Designing a minibinder against prefoldin subunit 6

An exposed β-strand poses a double chemical problem: its backbone offers hydrogen bonds that need precise alignment, while the greasy side chains around it need shelter from water. This site on prefoldin subunit 6, from Saccharomycetales yeasts, has such a strand next to helices bearing both nonpolar and charged groups. All structures here are computed, so every outcome is a prediction rather than a measurement.

Target sequence: MSDVAAKYQSVQGELEELIIARQKLETQLQENKIVNDEFNDLNEDTPIYKLTGNVMLPIEQFEAKSNVEKRLEFIENEIKRCEENIKTKQDELDKLRGELMKMRGAN

Starting binder, 63 residues: GNVALFQPGRDKERVFVVVEPPDDDDPDEVELIVFFGDGSSESLYVDREDVPDVLEEIAEALQ

Predicted structure:
Amino acid sequence: MSDVAAKYQSVQGELEELIIARQKLETQLQENKIVNDEFNDLNEDTPIYKLTGNVMLPIEQFEAKSNVEKRLEFIENEIKRCEENIKTKQDELDKLRGELMKMRGAN
Amino acid sequence: GNVALFQPGRDKERVFVVVEPPDDDDPDEVELIVFFGDGSSESLYVDREDVPDVLEEIAEALQ
Repeated sequence: MSDVAAKYQSVQGELEELIIARQKLETQLQENKIVNDEFNDLNEDTPIYKLTGNVMLPIEQFEAKSNVEKRLEFIENEIKRCEENIKTKQDELDKLRGELMKMRGAN
Repeated sequence: GNVALFQPGRDKERVFVVVEPPDDDDPDEVELIVFFGDGSSESLYVDREDVPDVLEEIAEALQ
């Protein structure tokens, strides 16, 4: 297998992994939107604890809501980075495909 | 002890537990809903008096 063909196959595998990762992040985003809605619907006297280091500590509901909102922002940013990486791999595959076609057509 | 409440990776670092009373005639039992960072959750039904010990067990299980 040529070095270019081996690279093409490697990058294609990386692209496939990125597409799977994006799908998992999208699922996490939707599930955390449901959590956000659930937290907004809690009775005001419902206790919430947060794992802090190695212990569960009580926190205020407004703080827990803020944490979930920040989690949504983090996941959205991860999806954006993943989409950028996907674009980069697609461009690299296009370049390698062109190189492979030149190698086969140079005869 | 309790069931294993594992999620791979960093999901274990952003865990919340909500303590809700059950809807039935057992006022001494509460529902603990464990929310993980990926948005998944697990419910445990425990006696109210056991809540501090169960919270500690959950924290230990997630280390």

At the start, the binder's first strand pairs with the target's strand through backbone hydrogen bonds: binder V15, V17 and V19 meet target L51, Y49 and P47, respectively. The binder's second strand faces the target's helices, and its second helix lies over target Y49, L51, V55 and M56. Swaps always refer to the binder, and each variant is built on the running best and compared with it.

1. Q: What does V15→T/F16→R/F35→Y/F36→Y do to the starting design? A: It ranks far worse, and the model cannot place it reliably. Binder V15 originally touches target L51, while F16 nestles among target F39, I48, K50, A64 and N67. Putting polar groups, especially a charge, against these largely nonpolar surfaces may be costly, but no swap is isolated.

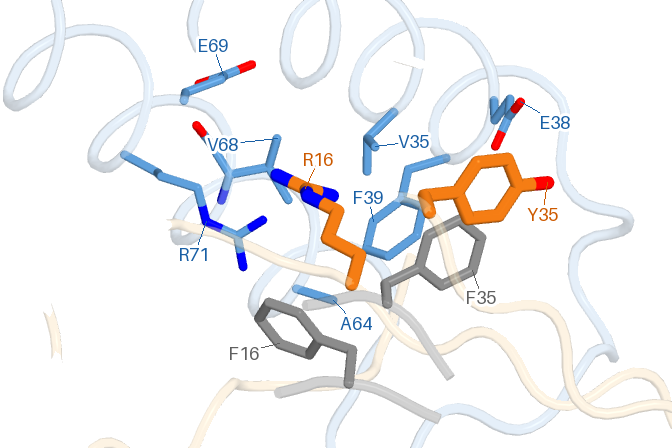
F16→R and F35→Y overlaid on the earlier pose near target V35, E38, F39 and A64, with old side chains gray, new ones orange and target residues blue. Here and below, any dashes link polar atoms that lie close in one sampled model; only those that persist from model to model count as bonds in the text.

2. Q: How does V17→F/D38→S fare? A: The variant ranks far worse, with no dependable binding geometry. Binder V17 sits midway along the paired strand, against target M56, whereas loop residue D38 only grazes the target. An aromatic ring may be too bulky for valine's place.

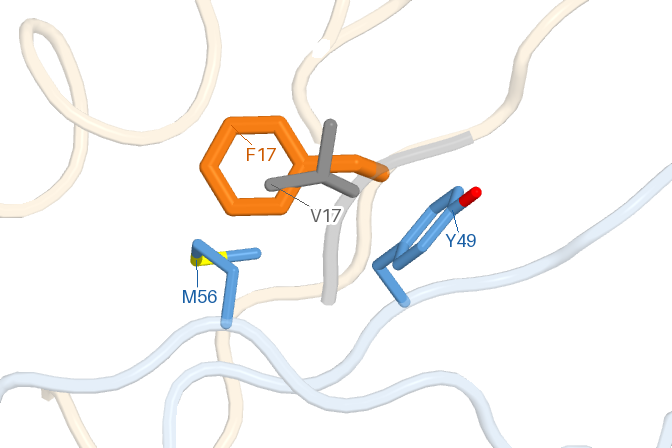
V17→F beside target Y49 and M56.

3. Q: What happens with V17→W/G39→Y? A: By the model, binding is far less likely, and the pose is uncertain. Tryptophan is larger still, so crowding at 17 is again plausible. Binder G39, in the third strand, skims target E31, N32 and V35, where a tyrosine might also struggle to fit.

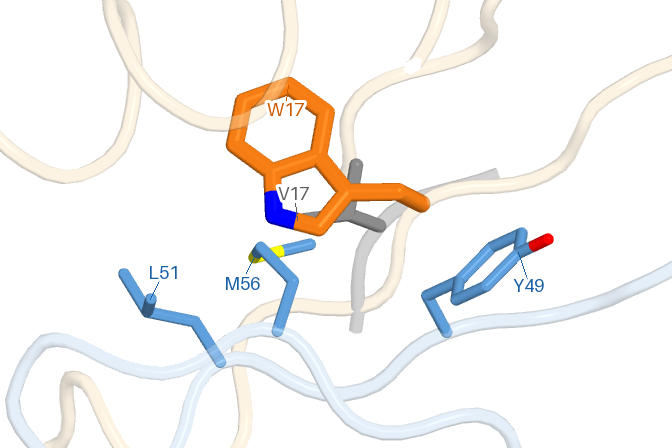
V17→W among target Y49, L51 and M56.

4. Q: And E13→A/V19→H? A: This pair ranks far worse and leaves the binder's placement unresolved. Binder E13 is a loop residue without lasting target contact, so suspicion falls on V19, which rests against target P47 and Y49. Histidine's polar ring is probably a poor substitute for a compact, strand-favoring valine.

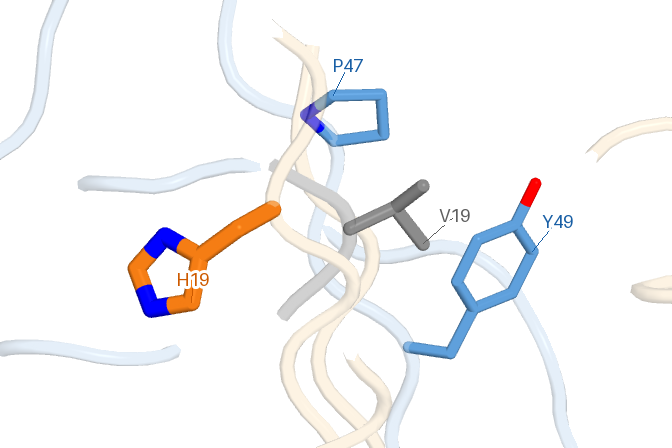
V19→H overlaid on the earlier pose beside target P47 and Y49.

5. Q: Where does R14→I/V18→I/V19→I/E20→D land? A: It ranks worse. Binder I14 leans on target R71 but loses its backbone hydrogen bond there, while binder G37 gains one. I19 keeps valine's contacts, and D20 remains peripheral. I18 still meets target F39 and L42 but loses I48, suggesting that its extra carbon alters the fit.

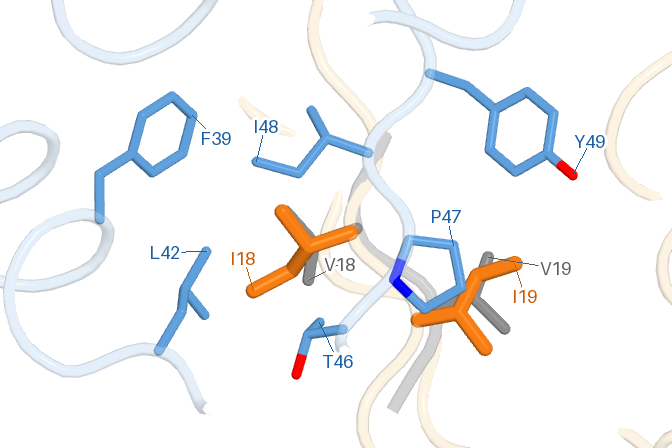
V18→I and V19→I near target F39, L42, P47, I48 and Y49.

6. Q: What comes of V15→I/F16→P/D38→N/A59→K? A: The model finds no trustworthy pose and ranks it far worse. Proline lacks a backbone NH and bends strands, so at 16 it could disrupt the pairing while also removing a broad nonpolar contact. Lysine in place of the helix's A59, next to target V55, may add to the cost.

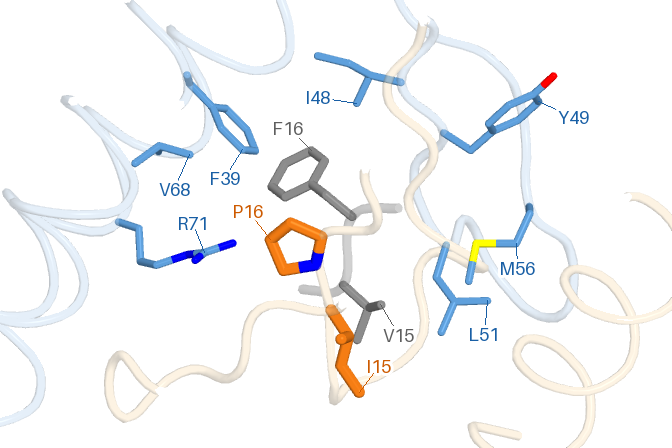
F16→P and V15→I overlaid on the earlier pose near target F39, I48, Y49 and L51.

7. Q: How does the model judge V17→S/F36→Y? A: It rates the variant far less likely to bind and cannot settle its position. Small, polar serine would cover target M56 poorly, so excess bulk may not be the only hazard at 17. Binder F36 bonds to target R71 through its backbone, which tyrosine could in principle preserve.

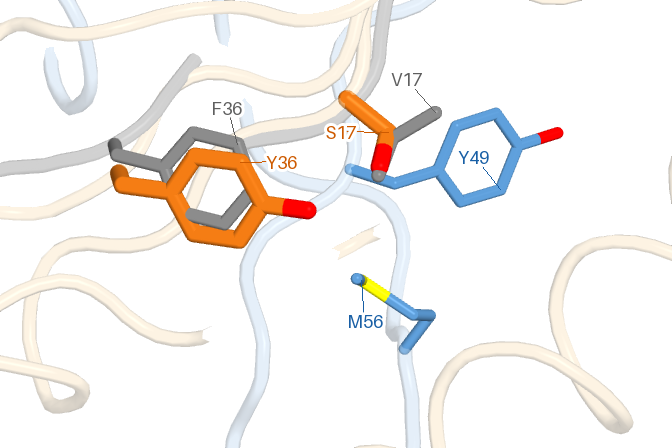
V17→S and F36→Y, with target Y49 and M56.

8. Q: What is the effect of R14→L/F35→Y? A: It ranks better and becomes the running best. Binder Y35 keeps the ring's contacts with target V35 and F39 and adds a hydrogen bond to target E38, suiting a spot where greasy surface meets charge. In the loop, L14 trades a backbone bond to target R71 for contact with N67 and R71, and removes a positive charge near that arginine. Binder G37 gains a backbone bond to R71. Either swap could account for the gain.

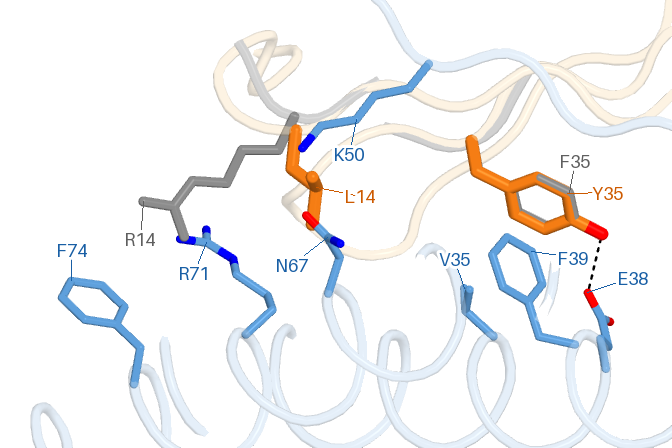
F35→Y and R14→L near target V35, E38, F39, N67 and R71.

9. Q: What follows from K12→W/V19→S/A59→W/L62→V? A: The design ranks far worse, without a credible pose. Binder K12 only brushes target L51, but the other swaps disturb established contacts. Serine offers less to target P47 and Y49, tryptophan may crowd target V55, and valine may fall short of L51.

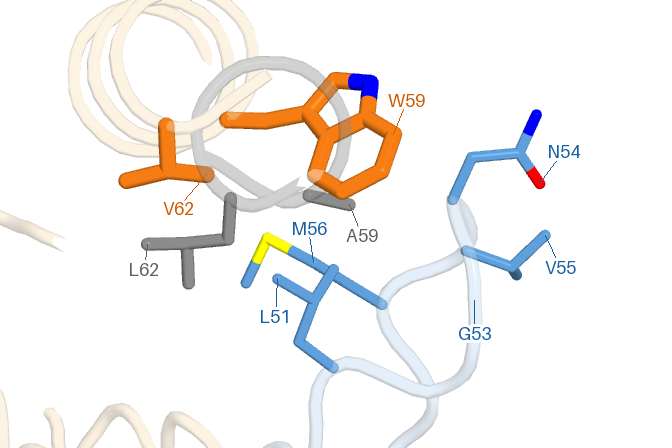
A59→W and L62→V near target L51, N54, V55 and M56.

10. Q: How about K12→R/V18→I/E20→D/A59→R? A: Binding is less likely, by the model. Binder R59 touches target N54 and V55 and hydrogen-bonds to the N54 backbone, and F16 reaches target I59. However, binder L55 loses target M56, and I18 again loses target I48. R12 and D20 contribute little contact. The new polar bond seemingly cannot offset the lost nonpolar fit.

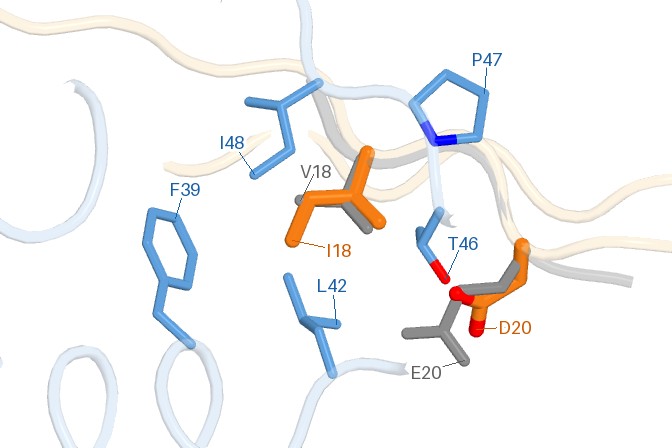
V18→I and E20→D near target F39, L42, T46, P47 and I48.

11. Q: What does K12→E/V17→D bring? A: It ranks far worse, and no reliable complex emerges. Position 12 is marginal to the interface, but aspartate at 17 would press a charge against target M56, and it favors strands poorly. Large, small and charged replacements for V17 have now all fared badly, though always alongside another swap.

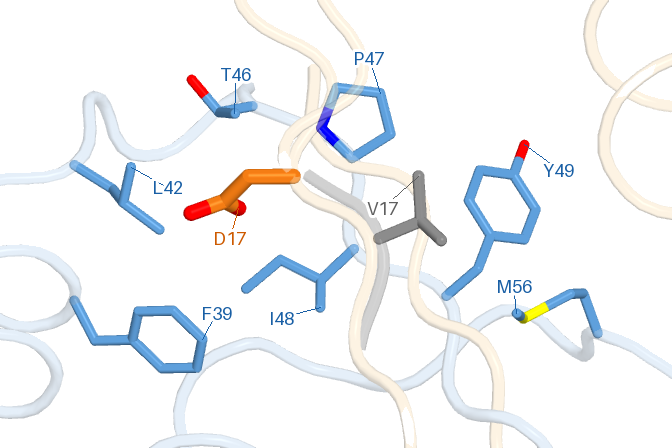
V17→D overlaid on the earlier pose near target I48, Y49 and M56.

12. Q: How does F16→Y/Y35→W compare? A: It ranks worse. Binder Y16 gains a hydrogen bond to target N67, but W35 gives up the bond to target E38 and shifts from target V35 toward I34. Binder V18 also loses target F39 and I48, and L14 loses N67. The larger side chains may be displacing their neighbors.

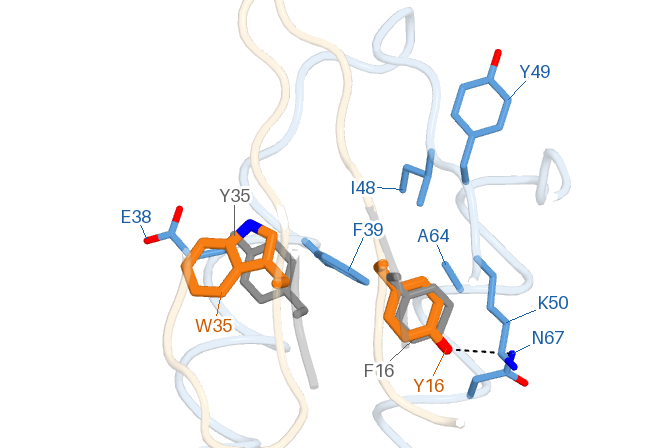
F16→Y and Y35→W near target E38, F39, I48, K50, A64 and N67.

13. Q: What happens under V15→I/V19→M/G37→Q/A59→M? A: The model ranks it far worse. Binder M59 spreads across target L51, N54, V55 and M56, but I15 loses its backbone pairing with L51, M19 loses target Y49, and Q37 loses glycine's bonds to target N32 and R71. Binder L14 moves from N67 and R71 to M56, which binder I58 leaves. This suggests a distorted interface, with no single cause identifiable.

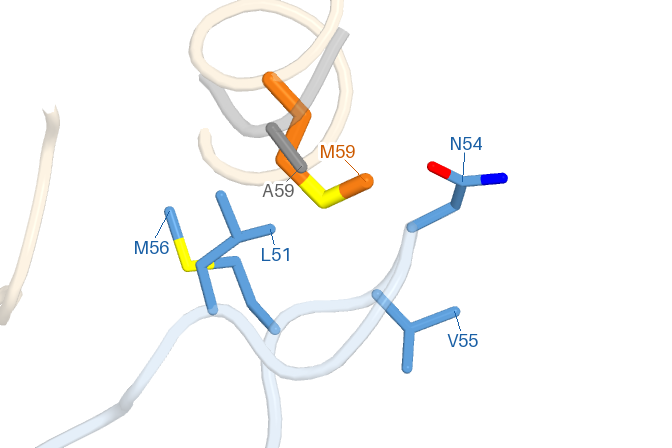
A59→M among target L51, N54, V55 and M56.

14. Q: What about F6→L/F16→M/P22→A/S43→T? A: This variant ranks better and takes over as the running best. Only position 16 has steady target contact: methionine keeps target F39, K50, A64 and N67 but loses I48, while binder V18 loses target L42. These contacts do not explain the gain. A flexible nonpolar chain may fit more comfortably, or the other swaps may help the binder's own fold.

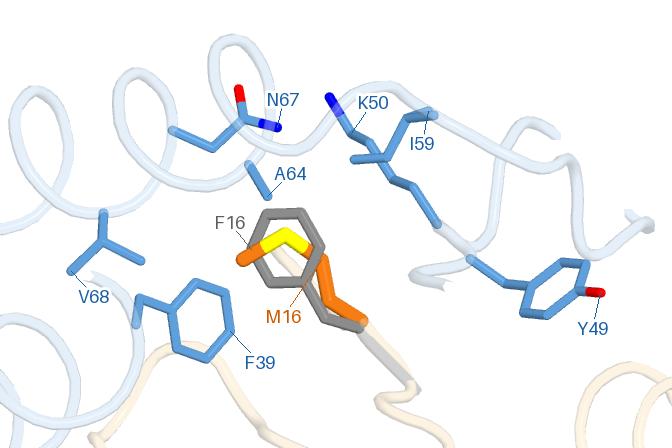
F16→M among target F39, K50, A64 and N67.

15. Q: How does I58→M/A59→Y turn out? A: It is far less likely to bind, by the model. Binder M58 no longer holds target M56, Y59 moves from target V55 to L51 and N54, and binder Q63 loses N54. The bulky ring may push the second helix out of its seat.

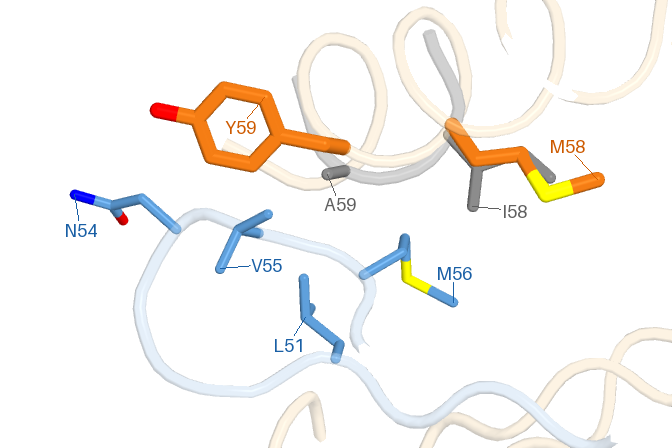
A59→Y and I58→M near target L51, N54, V55 and M56.

16. Q: What results from V18→A/I58→A? A: The pair ranks worse. Binder A18 no longer reaches target F39 and I48, and A58 scarcely meets target M56. Alanine appears too short to cover these nonpolar patches, though the cost cannot be divided between the two.

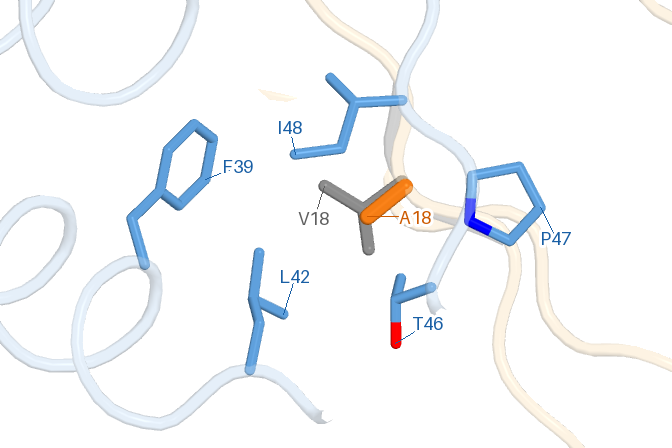
V18→A near target F39, L42, P47 and I48.

17. Q: Where does D38→Q/A59→Q rank? A: It ranks worse. Binder Q38 keeps contact with target Q28 and adds a backbone bond to N32, while Q59 keeps target V55, reaches N54 and bonds to the M56 backbone. Binder E13 forms a salt bridge with target R71, and M16 exchanges target N67 for I48. The contacts do not explain the decline, although every variant that enlarges A59 has lost ground.

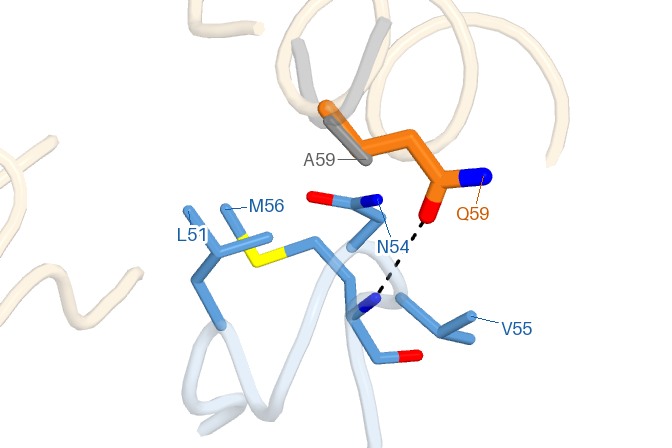
A59→Q among target L51, N54, V55 and M56.

The overall best is variant 14, which carries R14→L/F35→Y and F6→L/F16→M/P22→A/S43→T. It ranks far better than the start, and its predicted interface is confident, including a salt bridge from binder D11 to target R71.

Final sequence: GNVALLQPGRDKELVMVVVEPADDDDPDEVELIVYFGDGSSETLYVDREDVPDVLEEIAEALQ

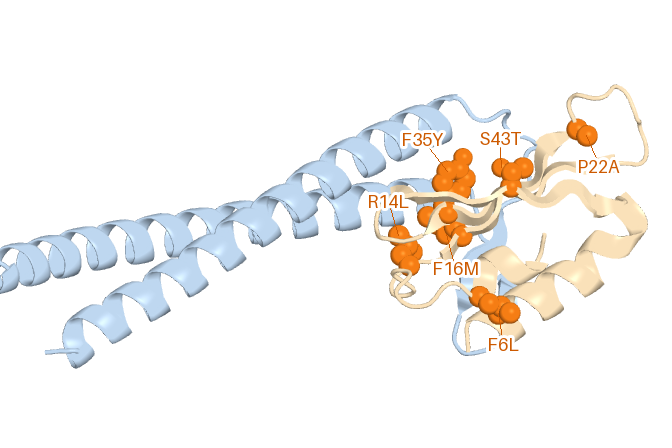
The final complex, with the target pale blue, the binder pale orange and side chains that differ from the start as orange spheres.

What does this target want from a binder? The predictions favor a strand paired with target L51, Y49 and P47 through compact valines at binder 15, 17 and 19. Between them, they favor a nonpolar side chain such as methionine at 16 and valine at 18, covering target F39 and its neighbors. Toward the target's helices, the favored combination is leucine at 14, tyrosine at 35 to reach target E38, and glycine at 37 for backbone bonds to target N32 and R71. On the binder's second helix, L55, I58 and L62 cover target Y49, M56 and L51, with a small alanine at 59 against target V55.

The predictions argue against polar or bulky residues at 17 and 19, proline or charge at 16, resizing 18, trimming 58, enlarging 59, and gaining hydrogen bonds at the expense of nonpolar fit. Because every variant combines swaps, each preference remains an inference.